Scientist: The target is phosphohistidine phosphatase from Streptosporangiales.

Target sequence: MNTLIVLRHAKAAHVPGLADRQRPLTDRGEGDAGRAGDTLKSLGFSPDLVLCSPSERTRRTAELALAELSPDAPVHIETDIYEAYPDELVELIRRTGDEVSTLLLVGHNPGVHELVVSLTLARDLDKFPPGAFAVIETTEAWPDLGPGDGRLTHRWNPKD

Starting minibinder: EEEDEDDEDDTIKEQLKSVKIYPRIFKAVEKKYANNPEKLKKIIKDLRYFYKKKLKKLLKLLS

Predicted structure:
Amino acid sequence: MNTLIVLRHAKAAHVPGLADRQRPLTDRGEGDAGRAGDTLKSLGFSPDLVLCSPSERTRRTAELALAELSPDAPVHIETDIYEAYPDELVELIRRTGDEVSTLLLVGHNPGVHELVVSLTLARDLDKFPPGAFAVIETTEAWPDLGPGDGRLTHRWNPKD
Amino acid sequence: EEEDEDDEDDTIKEQLKSVKIYPRIFKAVEKKYANNPEKLKKIIKDLRYFYKKKLKKLLKLLS
Repeated sequence: MNTLIVLRHAKAAHVPGLADRQRPLTDRGEGDAGRAGDTLKSLGFSPDLVLCSPSERTRRTAELALAELSPDAPVHIETDIYEAYPDELVELIRRTGDEVSTLLLVGHNPGVHELVVSLTLARDLDKFPPGAFAVIETTEAWPDLGPGDGRLTHRWNPKD
Repeated sequence: EEEDEDDEDDTIKEQLKSVKIYPRIFKAVEKKYANNPEKLKKIIKDLRYFYKKKLKKLLKLLS
């Protein structure tokens, strides 16, 4: 049994003149990121490994979410997550070692939203707003993971 | 829920990106389940449902 947790970065500011990768979280986004981590902890999850996009908003989201959830989990900054298509995200996930039982991926829409939809085929995920997470269980080994192999067991939006 | 809606996701540009994802997903599914036609058929049916839904949303934004 493997668990994939997909987390969209929390709400980020639009600052004129600032490069997209440097956009910081808003005050609301910082709070929501912490709450996402607290919720995952209360559900009993503990990521063994984190894959995170290089952008400021994804790194800060991961930092805040992991603070109480899994502060010692290794965080791998993966350049390829930034603007990735879902199939590219799956290829990154497939490289995960078999010692990892719970993987956290922190990324961007539309890639992460459509990743969740394609893995689970869940019909009630029309929205995947900033700071949302989805927990996906699979009986597949990481190298064998693909569309339709996941079961959506939990989902959360910051207003929950 | 309206308070969590970020209009970035609802732009024509972002919805067009979302629609362009589906041909890649179809290709991946066809490859993975080439030897399991019953599962392939079921998954393709579900993916077509999501694809049609995304196309409908895009057309609504263009109206």

All structures and effects on binding here are computational predictions, plausible guesses rather than measured results.

Trial 1 makes K17Q and F50Y in the binder. K17 rests on target P110, and F50 against target V117, L121, A122 and R123. What happens?

Colleague: The pair is expected to hurt. Q17 only grazes P110, while Y50 hydrogen-bonds to the backbone of A122 and R123 but leaves L121. Lost nonpolar contact at either position could be responsible.

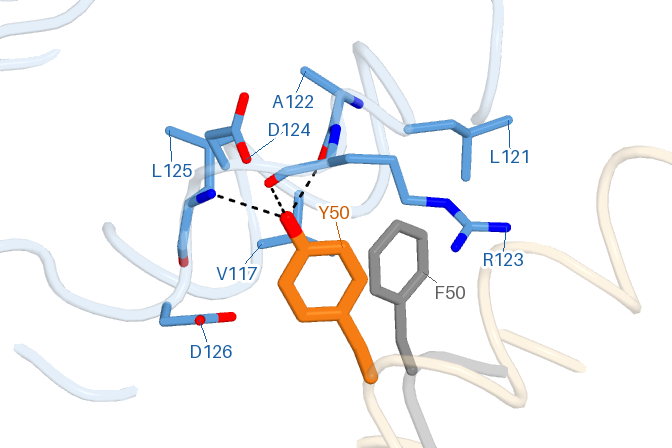
F50Y beside target V117 and L121 through D126, with the old side chain gray, the new one orange and target residues blue. Dashes in these pictures mark polar contacts in a single prediction; only those that persist from model to model count as bonds in the text.

Scientist: Trial 2 swaps that same phenylalanine alone, as F50M.

Colleague: The calculation is indifferent. M50 keeps the same target neighbors, so a flexible nonpolar chain can apparently replace the ring. The parent sequence, our best so far, stays.

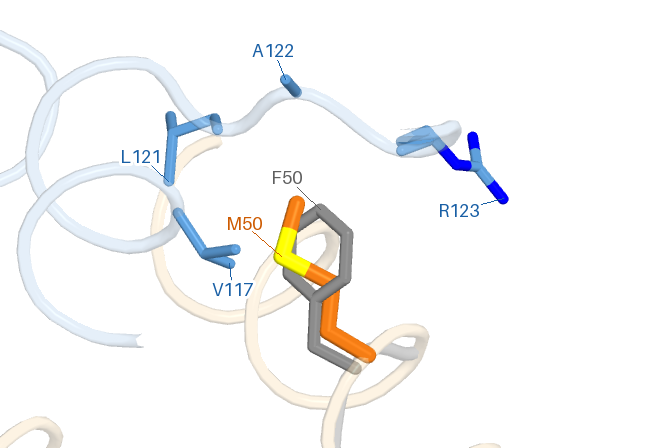
F50M with target V117, L121, A122 and R123.

Scientist: Trial 3 is E14W. The glutamate only brushes target N109 and P110.

Colleague: No real change is expected. W14 lies against both, but binder E8 loses its hydrogen bond and packing with target H14, perhaps cancelling the gain.

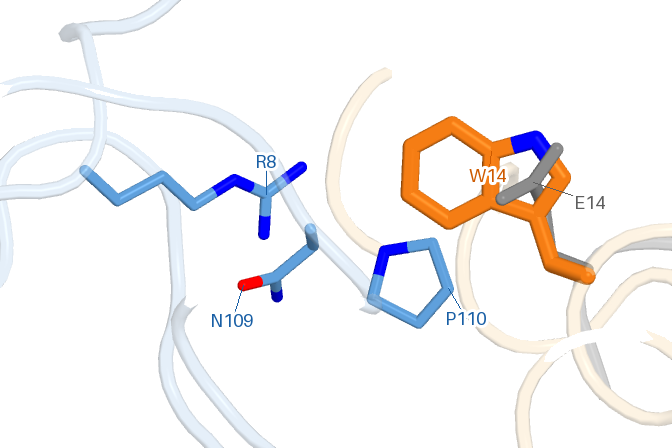
E14W with target R8, N109 and P110.

Scientist: Trial 4 combines Y22V and I43V. Y22 leans on and hydrogen-bonds to target E114, and I43 touches target L121.

Colleague: This is strongly disfavored, and the binder can no longer be placed reliably. Valine is smaller at both sites and cannot make tyrosine's hydrogen bond, but I can't separate the swaps.

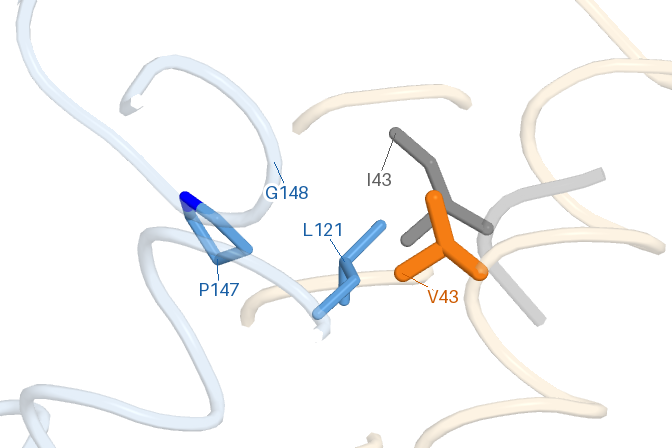
I43V with target L121, P147 and G148.

Scientist: Trial 5 returns to that lightly touching glutamate with E14M.

Colleague: The calculation favors it, and it joins the parent sequence. M14 settles against target N109 and P110. Tryptophan did too, but with methionine binder E8 keeps its hydrogen bond to target H14, so the slimmer chain may add contact with less disturbance.

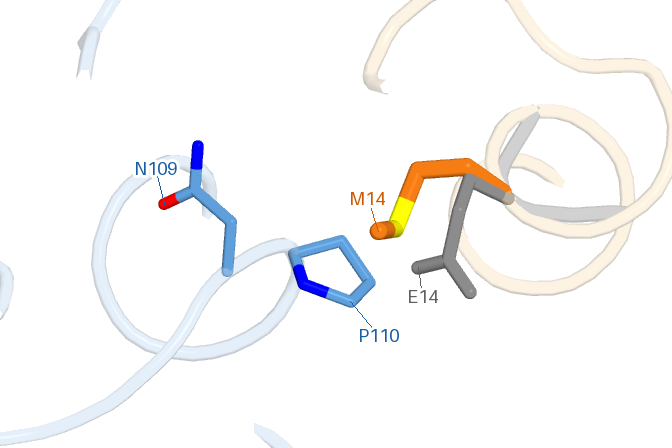
E14M with target N109 and P110.

Scientist: Trial 6 pairs N36D, in a loop without lasting target contact, with F50Y, at the target's V117 and L121 patch.

Colleague: Together they are expected to hurt. D36 stays off the target. Y50 again trades L121 for backbone hydrogen bonds, and binder K39 loses its salt bridge to target D149. Either swap could contribute.

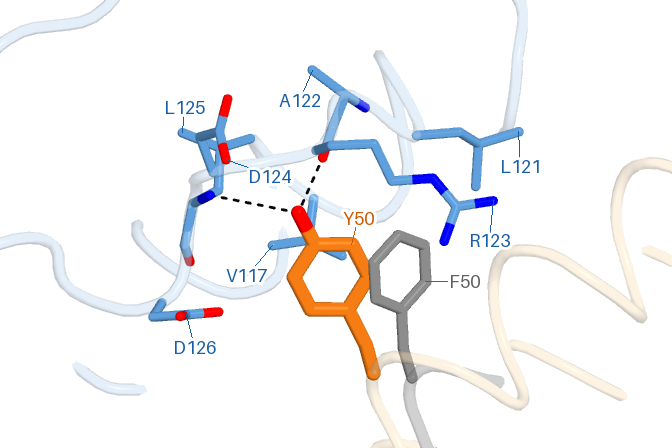
F50Y with target V117 and L121 through D126.

Scientist: Trial 7 makes L47A and F50I. Both original residues touch target L121.

Colleague: The combination is disfavored. A47 hardly reaches L121, and I50 loses target A122. Shrinking both side chains probably leaves this patch poorly covered.

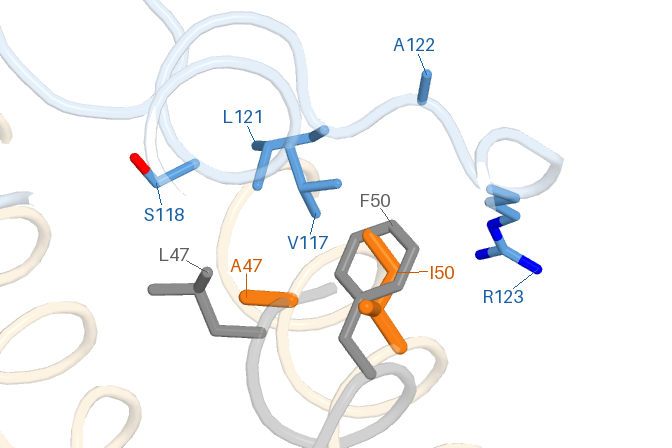
L47A and F50I with target V117, S118, L121, A122 and R123.

Scientist: Trial 8 brings K20E and I25L. K20 has no persistent partner, and I25 sits against target S118.

Colleague: These are expected to help, and both enter the parent sequence. E20 just reaches target Y85, and L25 stays on S118. Leucine generally suits helices better than isoleucine, but the contacts explain little, and neither swap can take the credit.

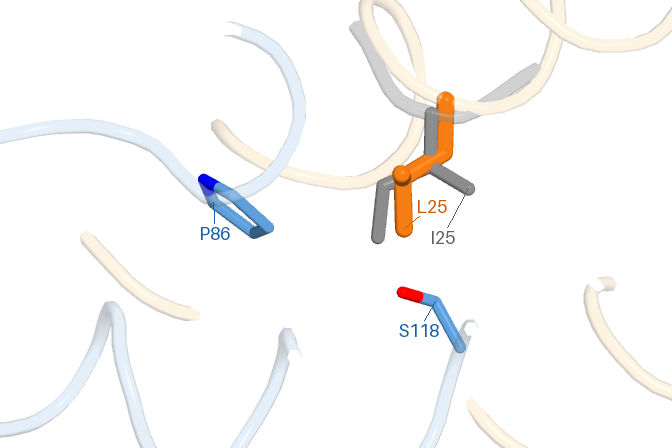
I25L with target P86 and S118.

Scientist: Trial 9 is K32Y. The lysine touches target G146 and hydrogen-bonds to the D144 backbone, close to the target's positive R94.

Colleague: This swap is favored and carried forward. Y32 spreads across target V90, E91, R94 and P147 and hydrogen-bonds to E91, while binder K31 gains a salt bridge to E91. A neutral ring likely relieves repulsion and covers more surface.

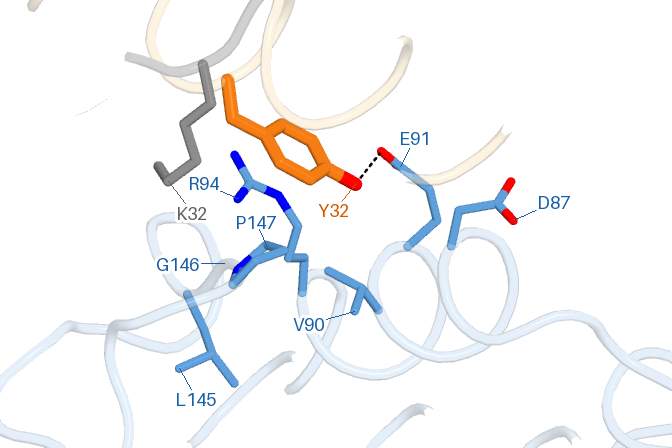
K32Y with target V90, E91, R94 and P147.

Scientist: Trial 10 combines E5Y and F50Y. E5 forms a salt bridge with target R28, near the like-charged target D32, and F50 occupies its usual patch.

Colleague: The calculation disfavors them. Y5 gives up the bridge and lies against target K127. Y50 keeps L121 this time and bonds to the target backbone, so losing L121 cannot explain every setback involving this tyrosine.

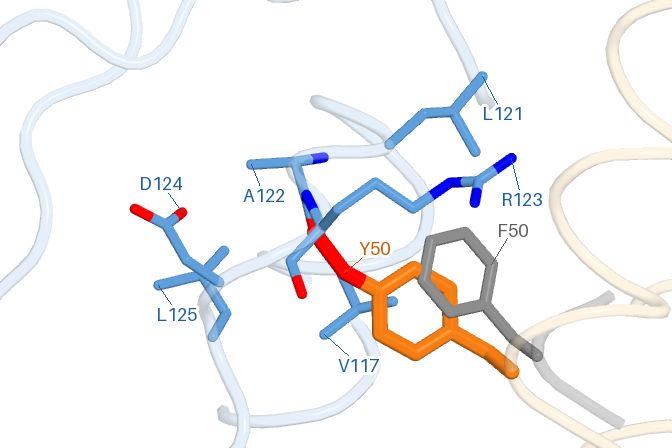
F50Y with target V117 and L121 through L125.

Scientist: Trial 11 is K53Q, at a lysine that forms a salt bridge with target D126.

Colleague: It is expected to be neutral. Q53 finds no regular partner, suggesting the bridge adds little. The parent sequence keeps its lysine.

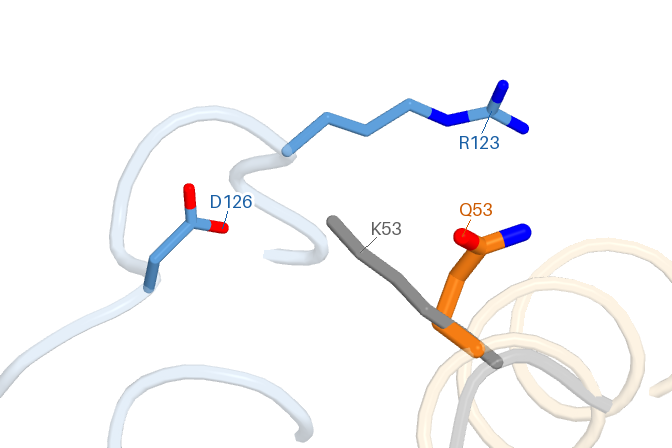
K53Q with target R123 and D126.

Scientist: Trial 12 is E20S. In the current parent sequence, E20 hydrogen-bonds to target Y85.

Colleague: The prediction hardly moves, so E20 stays. S20 merely skims Y85, which makes that bond look dispensable.

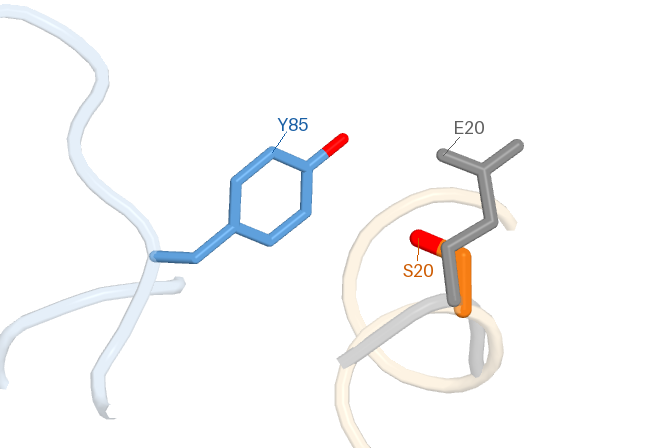
E20S with target Y85.

Scientist: Trial 13 is Y32R, replacing the ring that covers target V90, E91, R94 and P147.

Colleague: That is expected to hurt. R32 behaves like the original lysine, reaching target G146 and the D144 backbone while putting positive charge near R94. Binder K31 also loses its bridge. This supports a preference for a neutral ring here.

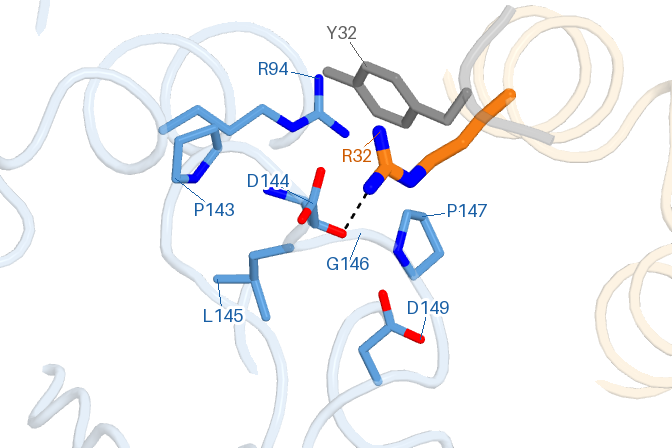
Y32R with target R94, D144, G146 and P147.

Scientist: Trial 14 is E5D, shortening the acid that pairs with target R28.

Colleague: The calculation sees a tie, and the parent sequence stands. D5 pairs with target K159 instead, so this loop may manage with either positive partner.

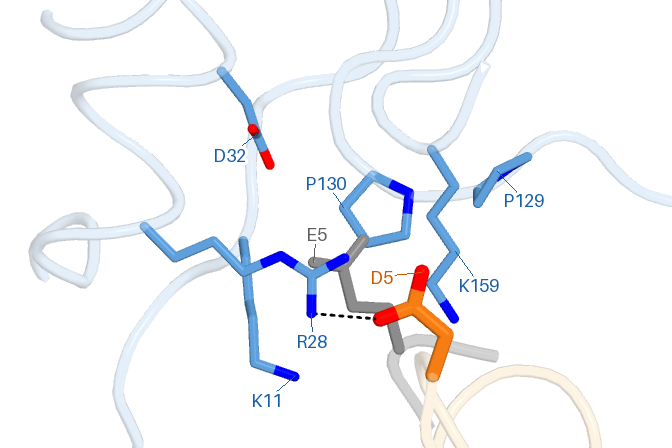
E5D with target R28, D32 and K159.

Scientist: Trial 15 is D46K. The aspartate touches target L121 and forms a salt bridge with target R123.

Colleague: It is expected to make little difference and isn't kept. K46 loses the bridge but still touches L121, so charge seems secondary here.

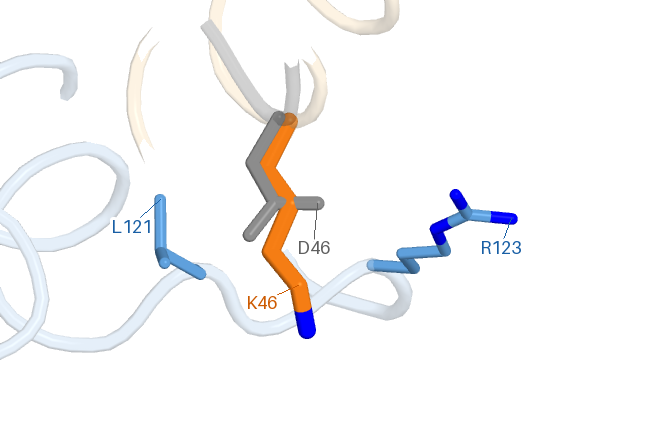
D46K with target L121 and R123.

Scientist: Trial 16 makes I21E and K31R. I21 nestles among target Y85, P86, P110 and E114, and K31 pairs with target E91.

Colleague: They are expected to hurt badly, and no trustworthy binding arrangement emerges. I suspect I21E, which would put an acid among rings and beside the negative E114, whereas K31R preserves charge. Neither is tested alone, though.

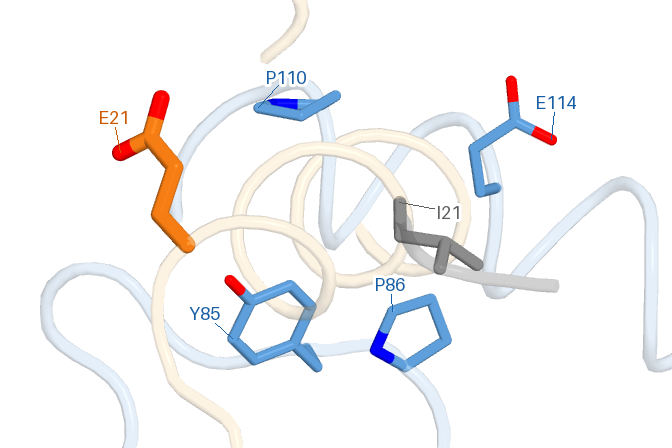
I21E laid onto the parent sequence's pose, with target Y85, P86, P110 and E114.

Scientist: Trial 17 pairs K17R with F50Y. K17 now touches target Y85 and P110 and hydrogen-bonds to the E83 backbone, while F50 still lies against target V117 and L121 through R123.

Colleague: The pair is disfavored. R17 keeps only P110. Y50 makes backbone hydrogen bonds, but binder D46 loses its bridge to target R123. Every trial containing F50Y fares worse, possibly because a hydroxyl suits this patch poorly, although it always comes with another swap.

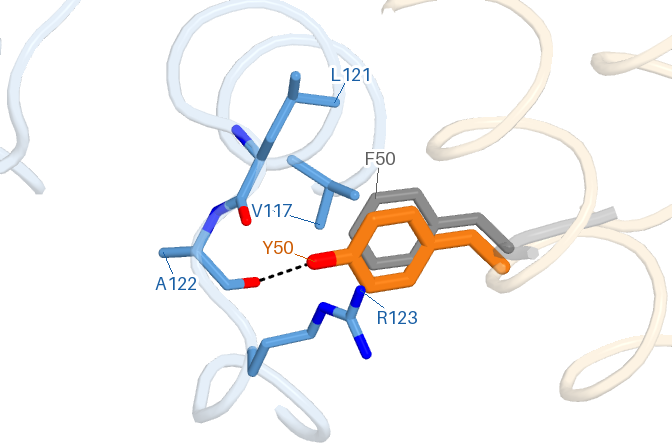
F50Y with target V117, L121, A122 and R123.

Scientist: Which design is best overall?

Colleague: The one carrying E14M, K20E, I25L and K32Y. It has a confidently modelled interface and is strongly favored over the start.

Final sequence: EEEDEDDEDDTIKMQLKSVEIYPRLFKAVEKYYANNPEKLKKIIKDLRYFYKKKLKKLLKLLS

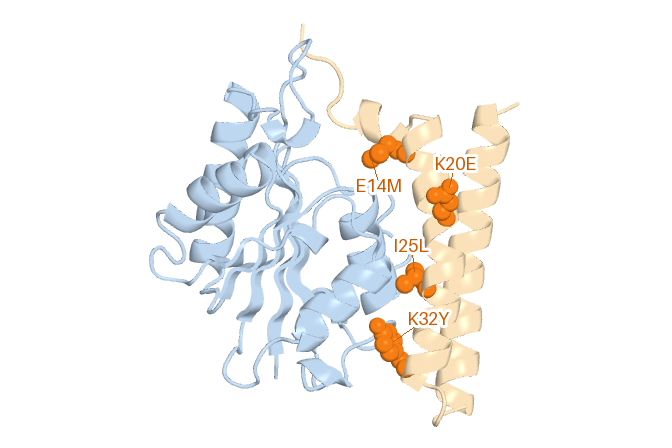
The final complex, with the target pale blue, the binder pale orange and side chains that differ from the start as orange spheres.

Scientist: So what does this target want from a binder?

Colleague: The predictions favor well-fitted, uncharged side chains at the main contacts. Single swaps give the clearest evidence: methionine at binder position 14 against target N109 and P110, and tyrosine at 32 across target V90, E91, R94 and P147. Position 50 accepts phenylalanine or methionine against target V117 and L121.

Paired swaps suggest keeping nonpolar I21 by target Y85 and P86, Y22 with its hydrogen bond to target E114, K17 by target P110, and nonpolar bulk at 43 and 47. L25 on target S118 belongs to a favored pair. The polar contacts at binder positions 5, 20, 46 and 53 appear more forgiving.

The predictions argue against positive charge at 32 and, less certainly, against an acid at 21, tyrosine at 50, or shrinking the side chains that cover the target's nonpolar patches.